The starting design is a 63-residue minibinder that lays its third strand alongside a strand of its target, a DUF3010 domain-containing protein from Pseudomonadota.

Target: MKVLGIEFSGNSLHYVLVEEGGEDFQVLQSNRLVLAETRSRDALIAFQNAMQTLYNATAPDRVAIKEKPESGRMKAGAAALKMEGITLANAPCPVEFISGARINQCTASRGVLPKYFEPALRAAVVALG

Starting binder: DDFDFDDISFSESDLEYIEKSAAPKGYAVIEYEDKDGDTWYLIFSLNEDTGKPFLVAAIEKDN

Computed backbone of the complex, before any changes:
Amino acid sequence: MKVLGIEFSGNSLHYVLVEEGGEDFQVLQSNRLVLAETRSRDALIAFQNAMQTLYNATAPDRVAIKEKPESGRMKAGAAALKMEGITLANAPCPVEFISGARINQCTASRGVLPKYFEPALRAAVVALG
Amino acid sequence: DDFDFDDISFSESDLEYIEKSAAPKGYAVIEYEDKDGDTWYLIFSLNEDTGKPFLVAAIEKDN
């Protein structure tokens, strides 16, 4: 079972692809997609194609997205919301939103991954169950 | 493991090809082999101010 964990940060989508490996998990891939401009047709099309290419290359059984508030002090910015919309609309499998609380409670080790992949990793691990 | 967007260098003719490929649909997808032999899909958008290619994703082809 493969889960694609996703976190939106600024104008980037951070992703970590994990696979269930017996008693634990394995990280298969990690990287980012960039939304170059929030009000550009071409930038949105490029991001959509990147998202479709990622889904096709990784073939996940589930997508797990770190939930961001849509209002308030910690609300998602315009780039994050537009990336989220494209991510959902193109998903080839079920999508689950993972609360920040569940991510914070997750004890999965990021190993050698940079810290900025930790939320996406934890979203994926939580969704593995 | 991570692909560094800043490590990619393209010739002037490569950039022209990418620009022409992206113009009709707003993006281009280029297959790329790095120096270690790993293969990638590189997705480009065009910068609306300069018209020059901008890398928006590097997706590993096989893992």
């Amino acid at each position: 079972m493969k889960v694609l964990g996703i976190e939106f940060s600024g104008n980037s989508l951070h992703y970590v692809l994990v696979e269930e490996g017996g008693e634990d998990f394995q990280v298969l891939q990690s990287n980012r997609l960039v939304l170059a401009e929030t009000r550009s047709r071409d930038a949105l099309i490029a991001f959509q194609n990147a998202m479709q290419t990622l889904y096709n290359a990784t073939a996940p059984d589930r997508v797990a997205i770190k939930e961001k508030p849509e209002s308030g002090r910690m609300k998602a910015g315009a780039a994050a919301l537009k990336m989220e919309g494209i991510t959902l609309a193109n998903a080839p499998c079920p999508v689950e939103f993972i609360s920040g609380a569940r991510i914070n409670q997750c004890t999965a080790s990021r190993g050698v991954l940079p810290k900025y992949f930790e939320p996406a990793l934890r979203a994926a691990v939580v969704a593995l169950g | 493991d991570d692909f560094d967007f800043d490590d990619i260098s393209f010739s002037e003719s490569d950039l022209e090809y990418i620009e022409k490929s992206a113009a009709p649909k707003g993006y281009a997808v280029i297959e790329y082999e790095d120096k270690d032999g790993d293969t990638w899909y590189l997705i480009f958008s065009l910068n609306e101010d300069t018209g020059k290619p901008f890398l928006v994703a590097a997706i590993e082809k096989d893992n």

The binder's V56 pairs backbone to backbone with target V34, while binder residues Y27, Y41, I43 and I59 cover a neighboring target helix, from I45 to L54. All structures and binding effects described here are computed, and none has been measured.

Each variant is built on the baseline, the best design so far. The first is I59N/E60I. Binder I59 nestles against target L33, A50, T53 and L54, while E60 only grazes target Q29 and A57. The pair is predicted to weaken binding and is dropped. The variant has no reliable placement on the target, but putting a polar amide into a largely nonpolar patch is a likely cost.

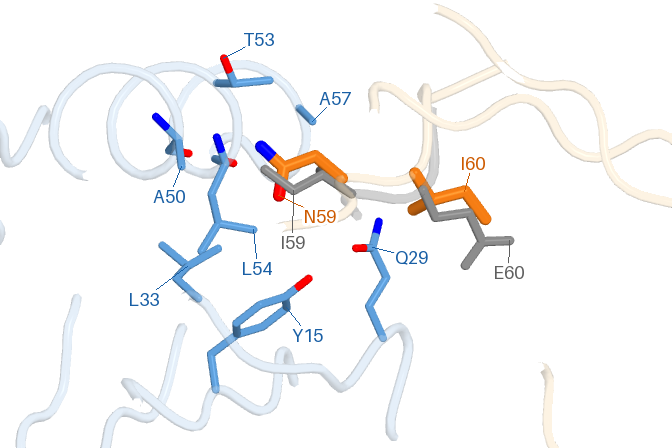
I59N/E60I overlaid on the baseline pose near target L33, A50, T53 and L54, with old side chains gray, new ones orange and target residues blue. Throughout, dashed lines are the polar contacts of just the one model drawn; the text counts only contacts that most of the models share.

G26S/E60L changes a loop glycine that just reaches target D42, along with the same lightly engaged glutamate. Predicted affinity increases, making this the baseline. S26 hydrogen-bonds to target D42 and rests against both it and I45, and L60 leans on target Q29. Either swap could be responsible, since both turn a marginal contact into a fuller one.

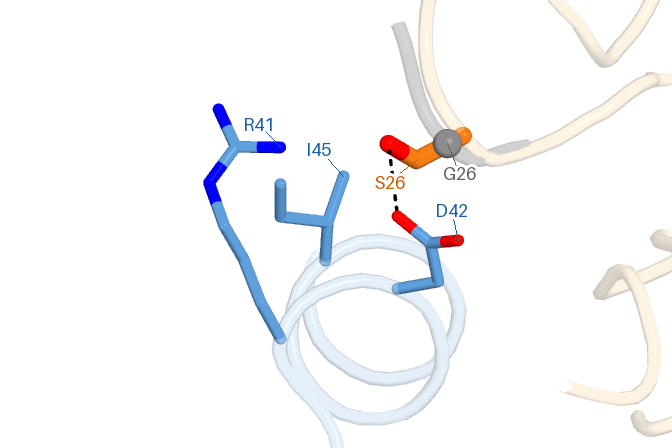
G26S beside target R41, D42 and I45.

S26A/V56I removes that serine's hydroxyl and enlarges the valine lying against target V34. The result is a large predicted loss, with no trustworthy pose. Alanine cannot keep the side-chain hydrogen bond to target D42, though this variant cannot separate the two swaps.

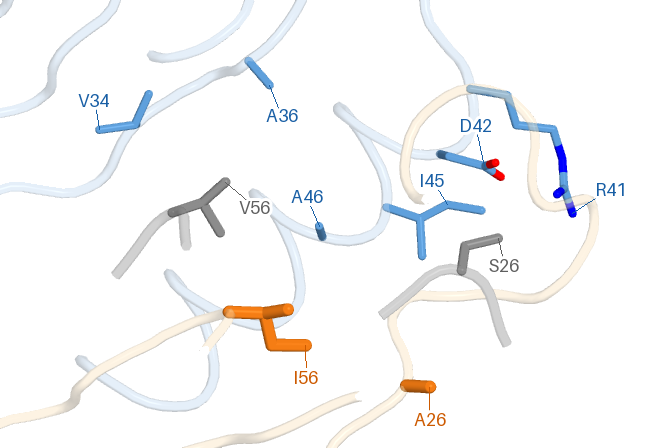
S26A/V56I overlaid on the baseline pose, with target V34, D42, I45 and A46.

In F3V/F54L, two binder phenylalanines shrink: F3, whose backbone hydrogen-bonds to target N31, and F54, which sits on target A36. Predicted binding is essentially unchanged, and the baseline stays. V3 has no lasting contact and L54 only brushes target A36, suggesting that neither ring is essential.

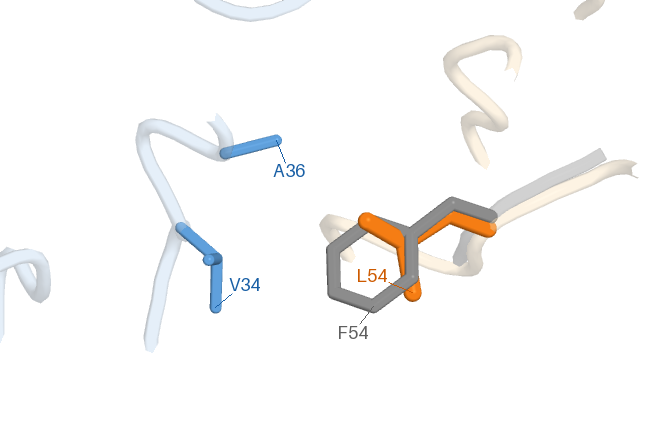
F54L next to target V34 and A36.

D2V/Y27N replaces an aspartate that skims target S30, N31, P114 and F117, and a tyrosine that covers target I45, A46 and N49 while hydrogen-bonding to N49. This is predicted to diminish binding sharply. The new contacts are uncertain, but asparagine is probably too small to replace a ring spread across the helix.

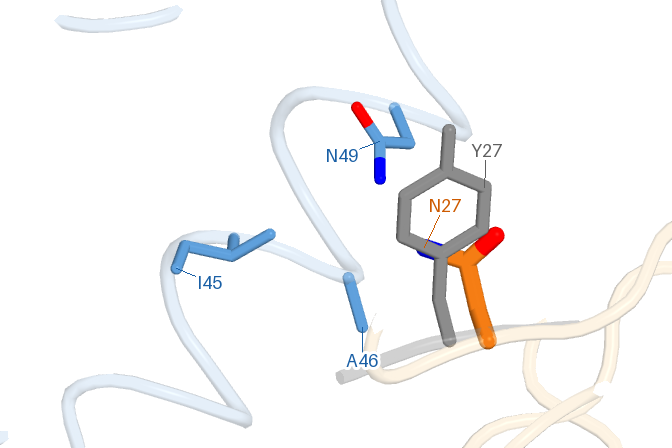
Y27N facing target I45, A46 and N49.

L60F is a single swap of the leucine resting on target Q29. Predicted affinity decreases steeply, and no dependable pose emerges. Being hydrophobic is apparently not enough here: a broad, rigid ring may not fit where leucine does.

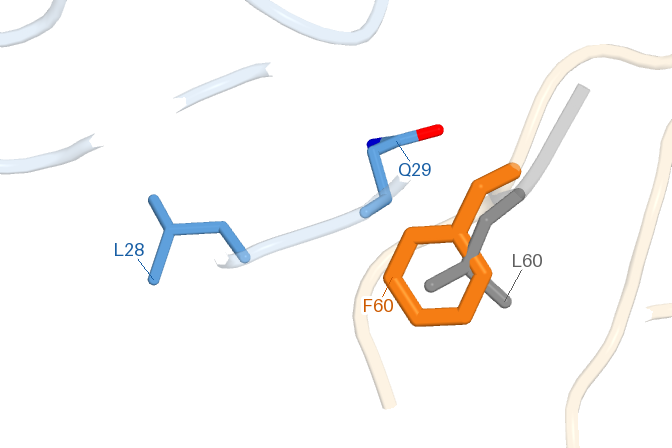
L60F overlaid on the baseline pose beside target L28 and Q29.

V56Y/A58S alters two strand residues whose backbones hydrogen-bond to target V34 and N31, respectively. The combination is predicted to be very harmful. Without a clear pose the cause is a guess, but a bulky tyrosine could pry the paired strands apart.

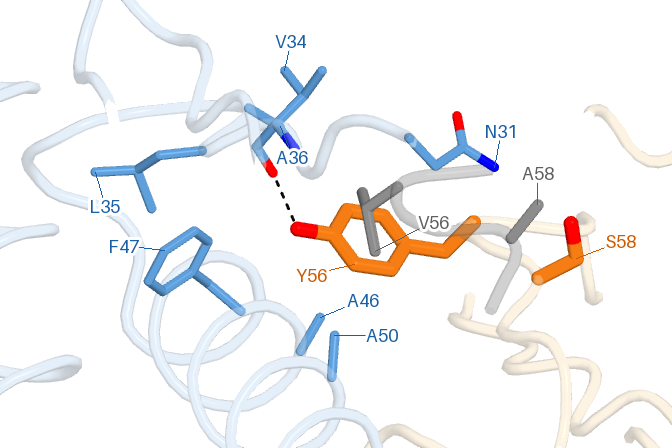
V56Y/A58S among target N31, V34, A46, F47 and A50.

F3L/S21E/S26G touches three binder sites: F3, with its backbone bond to target N31; S21, a helix residue with no stable target contact; and S26, the partner of target D42. It is predicted to weaken binding greatly and leaves the placement unresolved. Losing the S26 hydroxyl is again a plausible cause, though the other swaps may contribute.

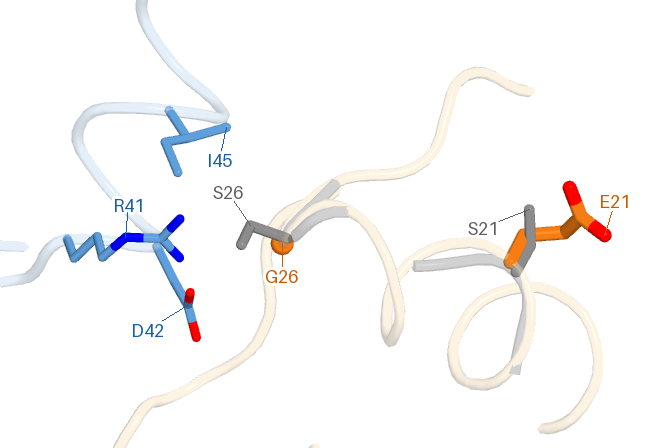
S26G and S21E overlaid on the baseline pose, with target R41, D42 and I45.

D1Q/F3L/V56I changes the unengaged first residue, plus F3 at target N31 and V56 at target V34. Together they are predicted to strengthen binding, and all three carry forward. Q1 makes a backbone-to-backbone hydrogen bond with target S30, L3 keeps the bond to target N31, and I56 preserves the strand pairing while reaching target A46. The extra bond and the extra packing may both help. F3L and V56I are tolerated here, which casts suspicion on position 26 in the earlier variants containing them.

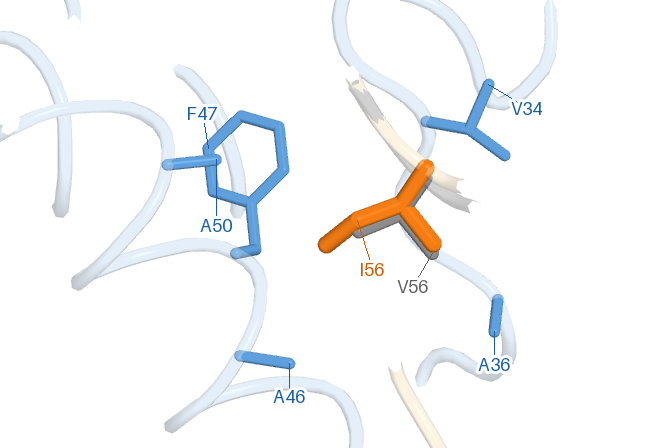
V56I with target V34, A36, A46, F47 and A50.

S26A now comes alone, removing the hydroxyl that bonds to target D42. Predicted affinity decreases dramatically, and the binder has no well-defined position. With only an oxygen removed, this is the clearest sign that the hydrogen bond matters.

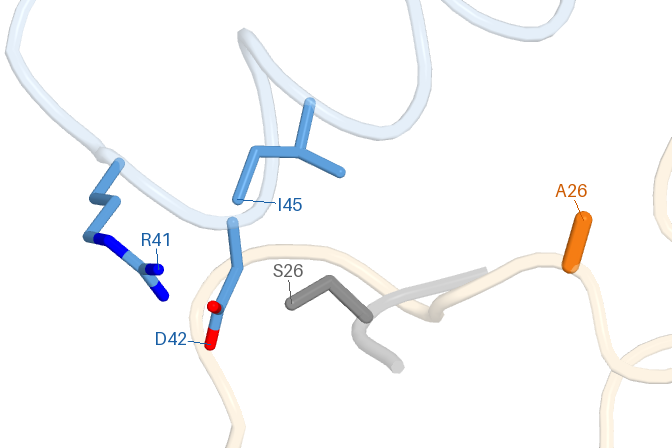
S26A overlaid on the baseline pose near target R41, D42 and I45.

F5I/L60T replaces a ring lying against target R32 and the leucine that now meets target Q29 through both packing and a backbone hydrogen bond. A large predicted loss follows, without a reliable pose. Isoleucine lacks the flat aromatic face that suits arginine, and threonine is shorter and more polar than leucine, so either could be at fault.

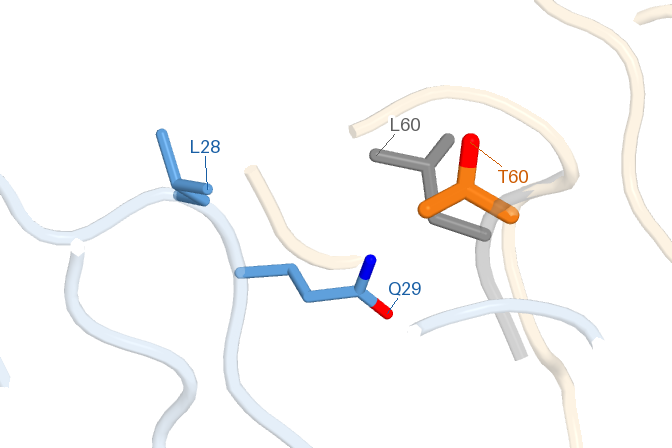
L60T beside target L28 and Q29.

D2L/F44W changes D2, in glancing contact with target S30, and F44, a second-strand residue with no persistent target contact. The swaps are predicted to diminish binding severely. No convincing pose results, and the old contacts do not explain why. Tryptophan might disturb the binder's own fold.

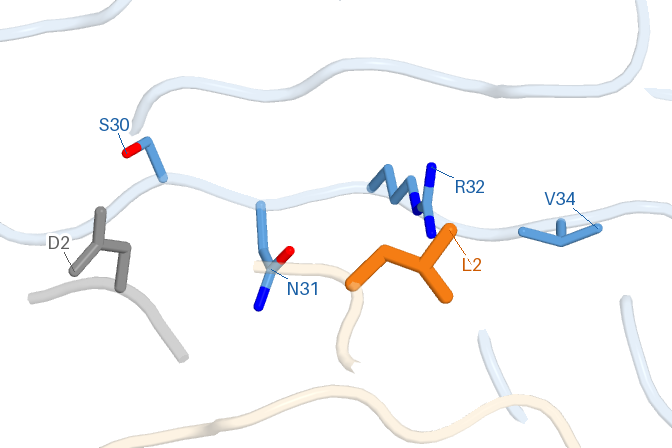
D2L overlaid on the baseline pose, with target S30, N31, R32 and V34.

D62M swaps an aspartate near the binder's C terminus that has no regular partner on the target. It is predicted to boost binding and joins the baseline. M62 settles against target L17, L28 and T58. A flexible, nonpolar side chain likely suits this leucine-rich patch better than a carboxylate, which prefers water.

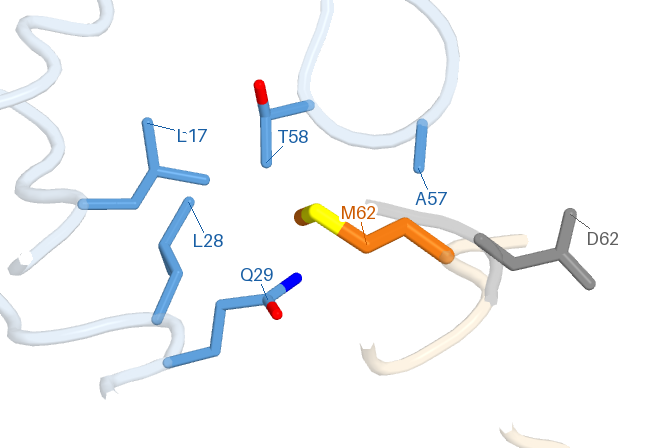
D62M with target L17, L28 and T58.

In E48Y/I59A, the glutamate being replaced hydrogen-bonds to target S40 but sits near the similarly charged D42, and the isoleucine contacts target L33, T53 and L54. The predicted loss is large, and the pose is uncertain. Any relief of charge repulsion seems outweighed by losing the hydrogen bond, the isoleucine's packing, or both.

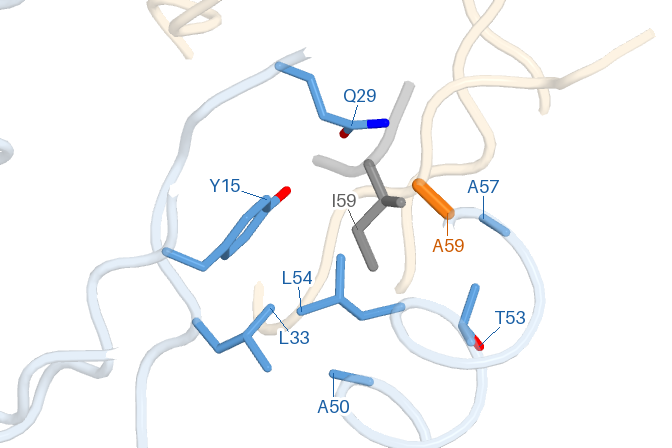
I59A overlaid on the baseline pose near target L33, A50, T53 and L54.

I43V/S45A trims two second-strand residues: I43, against target A50 and T53, and S45, at the fringe of target D42, A43 and A46. The pair is predicted to be helpful and is kept. V43 retains both partners, while A45 only grazes target A46. The contacts offer no clear explanation, though smaller side chains might let the sheet sit more comfortably against the helix.

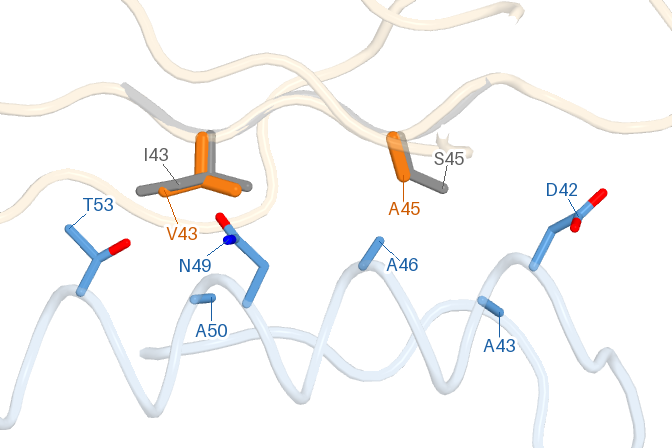
I43V/S45A opposite target D42, A43, A46, A50 and T53.

D2Y/W40Y puts tyrosines at two lightly engaged binder sites, D2 near target S30 and W40 near target N31. This brings a predicted gain and becomes the baseline. Y2 lies against target N31 and F117 and hydrogen-bonds to target Y116, while binder Q1 gains packing with target Q29. Y40 has no consistent contact, so Y2 looks the likelier contributor, although neither swap is tested alone.

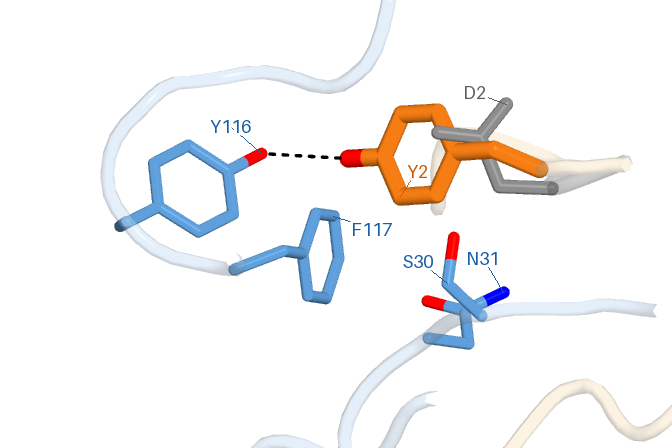
D2Y with target S30, N31, Y116 and F117.

That variant is the best overall, with a confidently modelled interface and far stronger predicted binding than the start. It carries D1Q/D2Y/F3L/G26S/W40Y/I43V/S45A/V56I/E60L/D62M.

Final binder: QYLDFDDISFSESDLEYIEKSAAPKSYAVIEYEDKDGDTYYLVFALNEDTGKPFLIAAILKMN

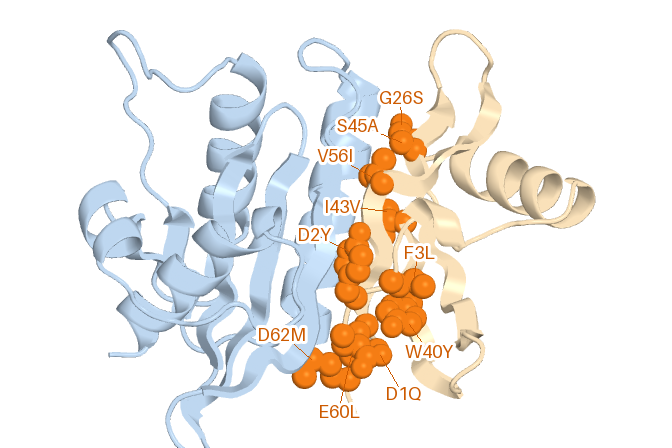
The whole final complex, with the target pale blue, the binder pale orange and side chains that differ from the start shown as orange spheres.

Against this target, the predictions favor a binder strand that hydrogen-bonds through its backbone to target Q29, N31 and V34 and carries medium-sized aliphatic side chains: isoleucine or valine at 56, isoleucine at 59 and leucine at 60. Along the target helix, they favor binder S26 as a hydrogen-bond donor to target D42, binder Y27 across target I45, A46 and N49, and compact residues at binder positions 43 and 45. The binder's ends can extend the interface, with methionine at 62 on the target's L17 and L28 patch and, less certainly, tyrosine at 2 beside target Y116 and F117.

The predictions argue most directly against removing the binder's hydroxyl at 26 or placing phenylalanine at 60. Combined swaps also suggest avoiding small or polar residues at 59, a bulky ring at 56, and the loss of the aromatic side chains at 5 and 27.